# Side-chain changes in a nanobody designed against a phage internal head protein

The target is an internal head protein from the Tevenvirinae bacteriophages; the sequence used may represent one domain of it.

Target sequence: MKTYNEFINEAKREMSGKELEAGARAGVEAIESDLAKAFGRVSRVLNQRDVDVNGTRVSINYDPTKGTYYMMVGKDYHKGIKKDKLISKIQDLTK

Starting nanobody (VHH) sequence: QVQLQESGGGLVQAGGSLRLSCAASGNTFSIFLMGWYRQAPGKEREFVAAIFFFGDTHYADSVKGRFTISRDNAKNTVYLQMNSLKPEDTAVYYCASLNNGYWGQGTQVTVSS

A model of the two together, with the target as the first chain:
């Protein structure tokens, strides 16, 4: 049986490229309908989702290692966004 | 559309070092998650390292502590510093934009024993 420290160390292991890509895709899939309800048409770009909000392009991505979203709003970068704050953050930044 | 061009591959002795570069051109504002992959003859392509736009890095266990991924966002270039090279590191190394699926043509790295 593995020790507690062995379990904790395995849980902190680096994600593989396959895991990273799959997690990024799953994250943007999880918010696609919320984006569509709030902003209309959502463009799919593999592991990224794009919306146009009040003339501003927003490109949304997911970091599976942190469990948070990051995005470009026009030319400005934002990270560390929790799922439940994503829509309101986009709305605030595109007023 | 993004074009990716790798450079810096070559022949190196075991224990040596090599630095790969990946220059991105085109619509480069959309290259948020960049990575290096490698493929040895007869094997599947494997993940080596990834770097987010904001600098966070991730490595395959087999290269951790020996390889360092970095990026220069002003130059739209990603680097892979490879130290303490082993014959097992011999492969074609590919740069990729993982968020939108663009790949470079690859650069050969050969580590002689």

Numbering is sequential along each chain and follows no antibody scheme. The site on the target comprises a loop and adjoining helix (Glu14 to Gly17, Leu20, Glu21), the segment from Val45 to Gln48, and a strand surface (Asn61, Asp63, Tyr70, Met72, Tyr77, Lys79) bordered by the loop residues Thr65, Lys66 and Lys75.

All structures and binding effects described here are model predictions, and experiments might show otherwise. Each step changes the best design so far, called the parent, and is compared with it. Changes always refer to binder residues.

## 1. Phe29Tyr/Tyr59Arg

Phe29 in CDR1 rests against target Met72, and Tyr59 in CDR2 hydrogen-bonds through its backbone to target Glu14. Together, the changes are predicted to strengthen binding, and both are carried forward.

Tyr29 now lies against target Lys75, Arg59 forms a salt bridge with Glu14, and binder His58 gains packing and a hydrogen bond with target Met15. The new charge pair is a plausible source of the gain, although this step cannot separate the two changes.

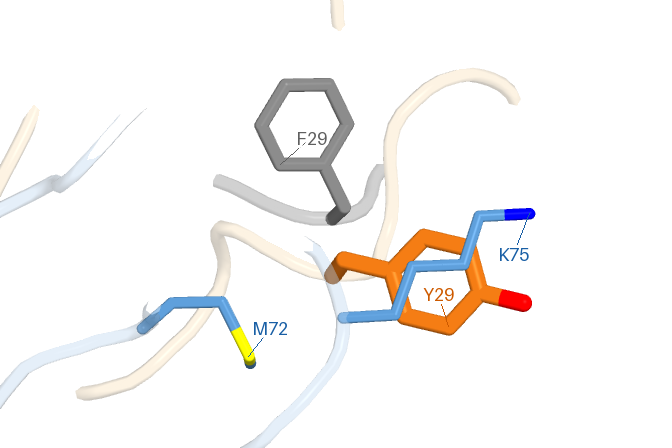
Phe29Tyr near target Met72 and Lys75, with the old side chain in gray, the new one in orange and target residues in blue. Dashes in these pictures mark polar contacts in a single prediction; the text follows the consensus of the predictions, so the two can differ.

## 2. Tyr29Asp

Aspartate replaces the ring that contacts target Lys75. This is predicted to weaken binding, so Tyr29 stays.

The variant cannot be placed reliably on the target. An acid might seem a natural partner for lysine, but a short carboxylate probably cannot replace the ring's packing surface.

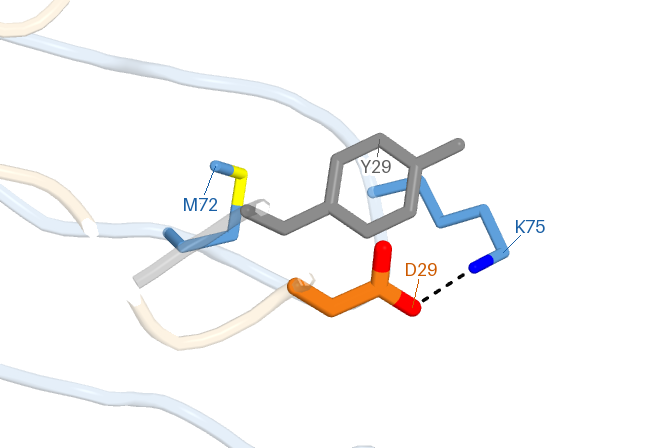
Tyr29Asp beside target Met72 and Lys75.

## 3. Arg59Leu

Arg59, which pairs with target Glu14, becomes leucine. The change is predicted to be severely damaging and is discarded.

No dependable binding geometry emerges. Leucine cannot form a salt bridge, so loss of the charge pair is a likely cause.

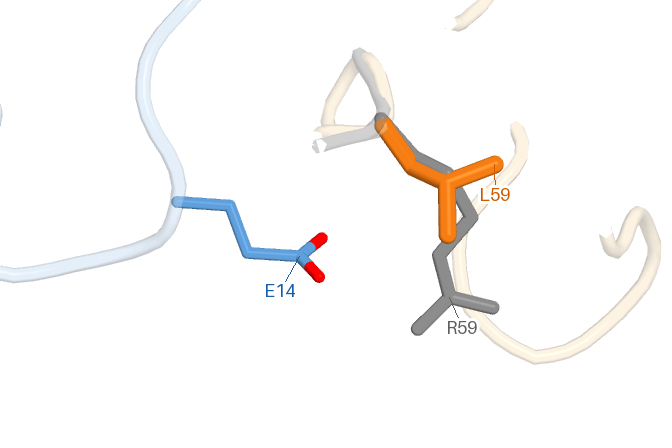
Arg59Leu near target Glu14, with the variant superimposed on the parent's pose.

## 4. Phe54Gln

In CDR2, Phe54 lies against target Tyr77 and Lys79. Glutamine here is predicted to be advantageous, and the variant becomes the parent.

Gln54 keeps both contacts and adds a hydrogen bond to Tyr77. An amide may suit these partly polar neighbors better than a phenyl ring does.

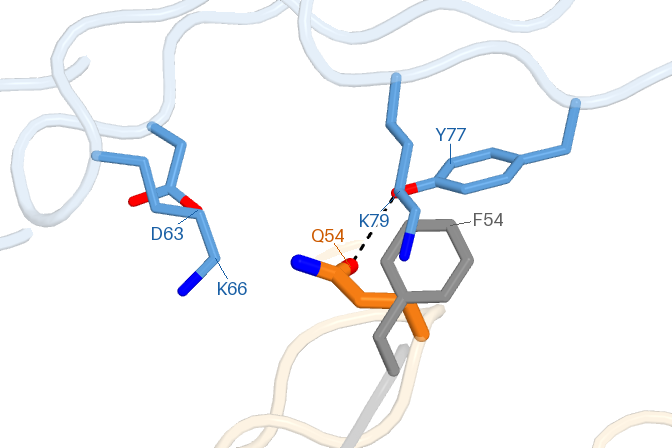
Phe54Gln with target Asp63, Lys66, Tyr77 and Lys79.

## 5. Arg59Tyr

The arginine paired with target Glu14 reverts to the original tyrosine. Binding is predicted to weaken sharply, and Arg59 is retained.

Tyr59 makes a backbone hydrogen bond to Glu14, but the salt bridge is gone, as is the bond from binder His58 to the backbone of target Met15. New contacts from binder Phe32 and Asn100 to target Met71 and Val45, respectively, apparently do not compensate. This reversion isolates position 59 and supports a role for arginine in the gain at step 1.

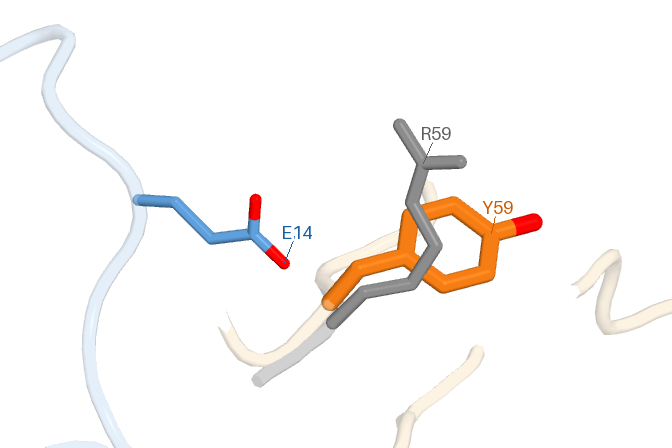
Arg59Tyr next to target Glu14.

## 6. Gly101Tyr

Gly101 in CDR3 only grazes target Leu46. Introducing tyrosine is predicted to be highly damaging, leaving the parent unchanged.

The variant's contacts are uncertain. There may be no room for a ring, or the loop may need glycine's backbone freedom.

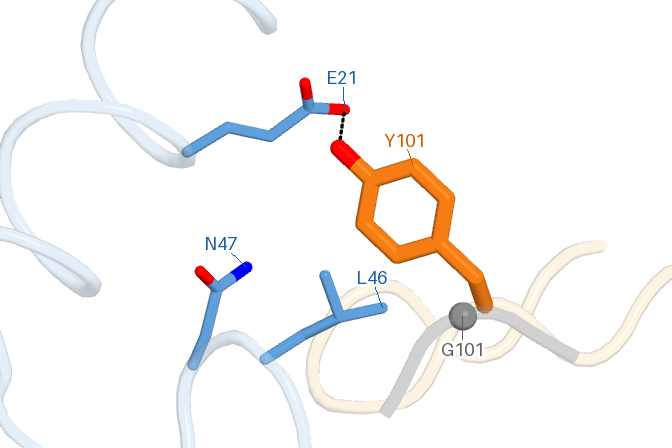
Gly101Tyr with target Glu21, Leu46 and Asn47.

## 7. Phe52Lys

Phe52 in CDR2 sits against target Leu20, Asp63 and Tyr70. Lysine is predicted to weaken binding greatly and is not adopted.

The model finds no convincing arrangement for this complex. Any attraction to Asp63 probably fails to repay the loss of ring packing against Leu20 and Tyr70.

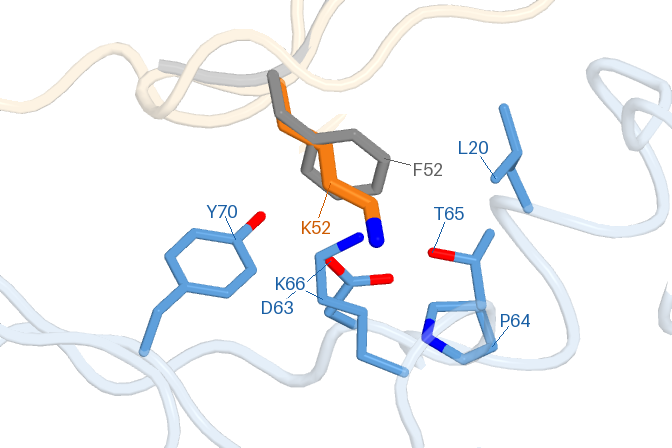
Phe52Lys overlaid on the parent's pose, among target residues including Leu20, Asp63 and Tyr70.

## 8. Phe53Tyr

This change adds a hydroxyl to the CDR2 ring that touches target Tyr77. It is predicted to strengthen binding, and Tyr53 joins the parent.

The ring still meets Tyr77 and gains no new partner, so the contacts do not explain the improvement.

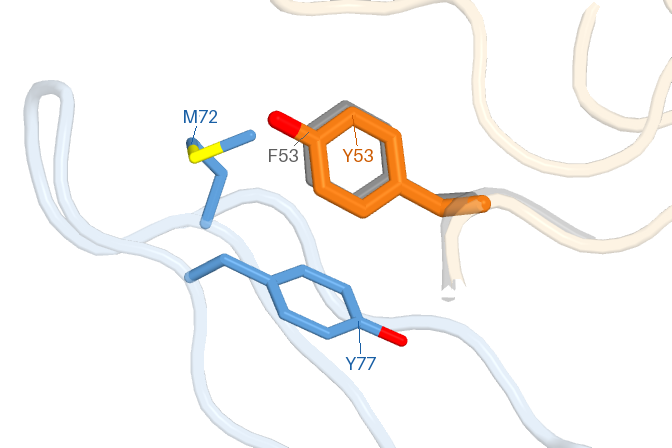
Phe53Tyr beside target Met72 and Tyr77.

## 9. Phe52Trp

Tryptophan enlarges the aromatic side chain that contacts target Leu20, Asp63 and Tyr70. The predicted effect is very damaging, and Phe52 remains.

The variant has no well-defined placement. Aromatic character alone seems insufficient, perhaps because the indole is too large for the space.

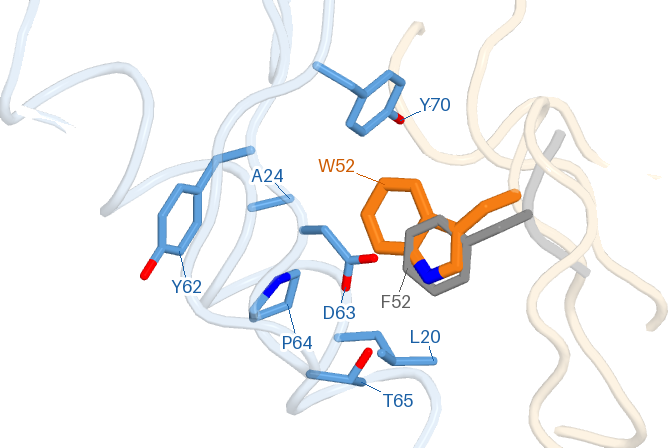
Phe52Trp among target residues including Leu20, Ala24, Asp63 and Tyr70.

## 10. Leu98Ile

Leu98 in CDR3 touches target Glu21 and makes a backbone hydrogen bond to target Asn47. Its isomer isoleucine is predicted to weaken binding markedly and is dropped.

Both local contacts persist, but binder Tyr29 leaves target Lys75, and binder Lys64 loses its salt bridge with target Glu14. Branching nearer the backbone may shift how the whole nanobody sits.

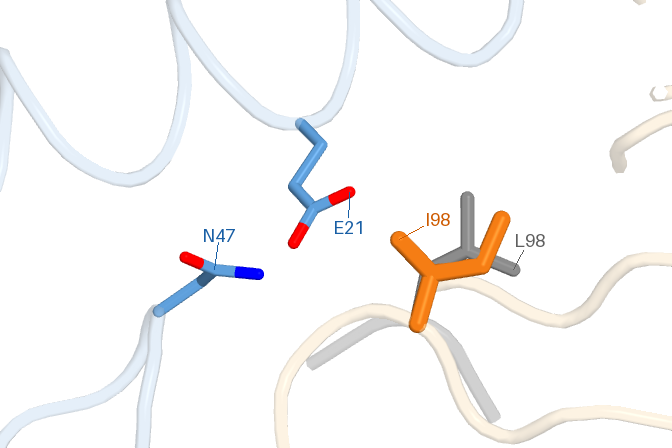
Leu98Ile with target Glu21 and Asn47.

## 11. Tyr29Leu/Leu98Phe

In the parent, Tyr29 contacts target Lys75, while Leu98 engages target Glu21 and Asn47. The pair of changes is predicted to be strongly damaging, and neither is kept.

Leu29 merely brushes target Met72, Gly74 and Lys75, whereas Phe98 preserves the contacts of Leu98. Binder Phe32 gains contact with target Asn61, but binder Lys64 loses both its packing and its salt bridge with target Glu14. Looser packing at position 29, added bulk at 98, or both could be responsible.

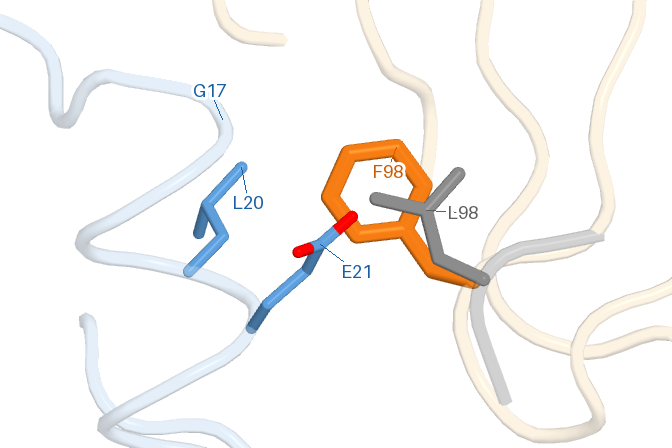
Leu98Phe near target Gly17, Leu20 and Glu21.

## 12. Phe52Leu

Leucine takes the place of the ring lying against target Leu20, Asp63 and Tyr70. Predicted binding weakens substantially, so the parent stands.

Leu52 reaches Asp63 and Tyr70 but not Leu20. Binder Phe32 also loses target Tyr77, and the salt bridge from binder Lys64 to target Glu14 disappears. Taken with lysine and tryptophan, this suggests that the site needs phenylalanine's particular size and shape.

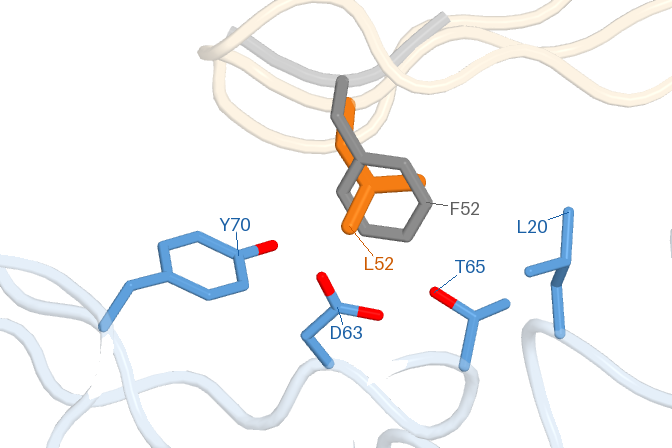
Phe52Leu with target Leu20, Asp63, Thr65 and Tyr70.

## 13. Tyr29Phe/Asn99Glu

Tyr29 rests on target Lys75, and Asn99 in CDR3 shares a backbone-to-backbone hydrogen bond with target Asn47. Changing both is predicted to weaken binding considerably, and the variant is set aside.

Phe29 returns to target Met72 and Glu99 keeps the backbone bond, while binder Lys64 loses its salt bridge with target Glu14. The cost could arise from the relocated ring or the added negative charge; neither is tested alone.

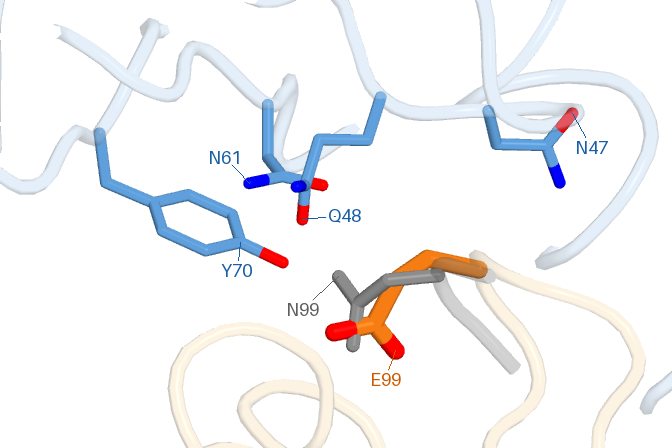
Asn99Glu with target Asn47, Gln48, Asn61 and Tyr70.

## 14. Gly101Glu

Glutamate replaces the glycine that lightly touches target Leu46. This is predicted to be severely damaging, and Gly101 is retained.

No reliable contacts can be assigned. That both an aromatic and an acidic residue fare poorly points toward limited space or a backbone shape that favors glycine.

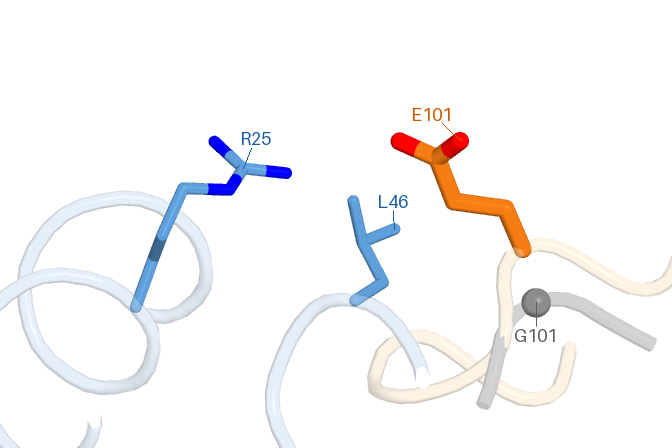
Gly101Glu near target Arg25 and Leu46.

## 15. Phe32Tyr

Phe32 in CDR1 nestles against target Tyr70, Met72 and Tyr77. Adding a hydroxyl is predicted to weaken binding greatly, so phenylalanine stays.

The resulting geometry is uncertain. Unlike at position 53, the hydroxyl may be crowded or buried without a hydrogen-bond partner.

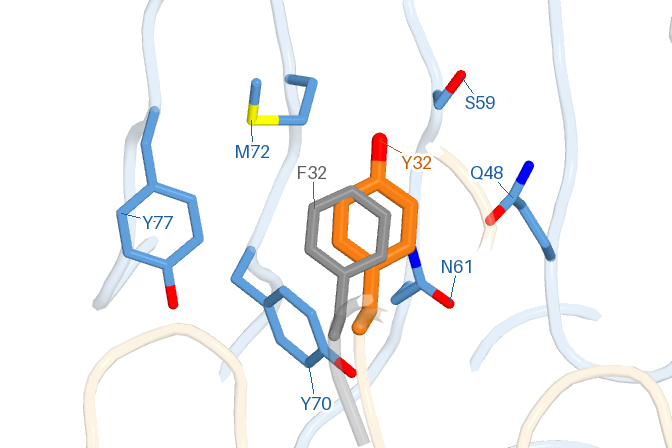
Phe32Tyr among target residues including Tyr70, Met72 and Tyr77.

## 16. Phe32Tyr/Arg59Tyr

Phe32 contacts target Tyr70, Met72 and Tyr77, and Arg59 holds target Glu14 through a salt bridge and a backbone hydrogen bond. The combination is predicted to be highly damaging and is not carried forward.

The complex cannot be modelled with confidence. Each change is also costly alone, and there is no sign that either offsets the other.

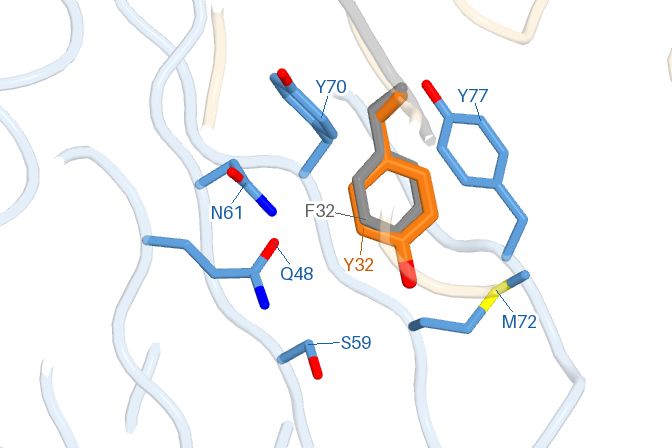
Phe32Tyr with target Gln48, Ser59, Asn61, Tyr70, Met72 and Tyr77.

## The resulting design

The best design is the one from step 8, carrying Phe29Tyr/Phe53Tyr/Phe54Gln/Tyr59Arg. It is predicted to bind much more strongly than the starting nanobody, although confidence in its modelled interface is moderate.

Final sequence: QVQLQESGGGLVQAGGSLRLSCAASGNTYSIFLMGWYRQAPGKEREFVAAIFYQGDTHRADSVKGRFTISRDNAKNTVYLQMNSLKPEDTAVYYCASLNNGYWGQGTQVTVSS

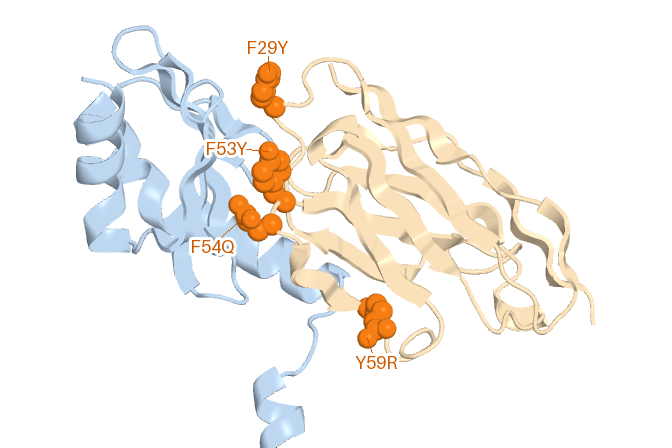
The final complex, with the target in pale blue, the binder in pale orange and side chains that differ from the start as orange spheres.

## What this target wants from a binder

The predictions favor a closely fitted aromatic core, with binder Phe32 against target Tyr70, Met72 and Tyr77, and binder Phe52 spanning target Leu20, Asp63 and Tyr70. They also favor positive charge beside target Glu14, supplied by binder Arg59 and Lys64, with binder His58 bonded to the backbone of target Met15.

Around that core, side chains combining packing surface with a polar group do well: tyrosine at binder position 53, glutamine at 54 and, less certainly, tyrosine at 29. The hydrogen bond from Gln54 is absent in the final model, so it may not be the reason glutamine helps. In CDR3, the predictions support keeping Leu98, Gly101 and the backbone bonds from positions 98 and 99 to target Asn47.

They argue against tyrosine at 32; lysine, leucine or tryptophan at 52; uncharged replacements at 59; aspartate at 29; and large side chains at 101. Even conservative changes depend on their surroundings: isoleucine is a poor substitute for Leu98, and the hydroxyl predicted to strengthen binding at position 53 is predicted to weaken it greatly at position 32.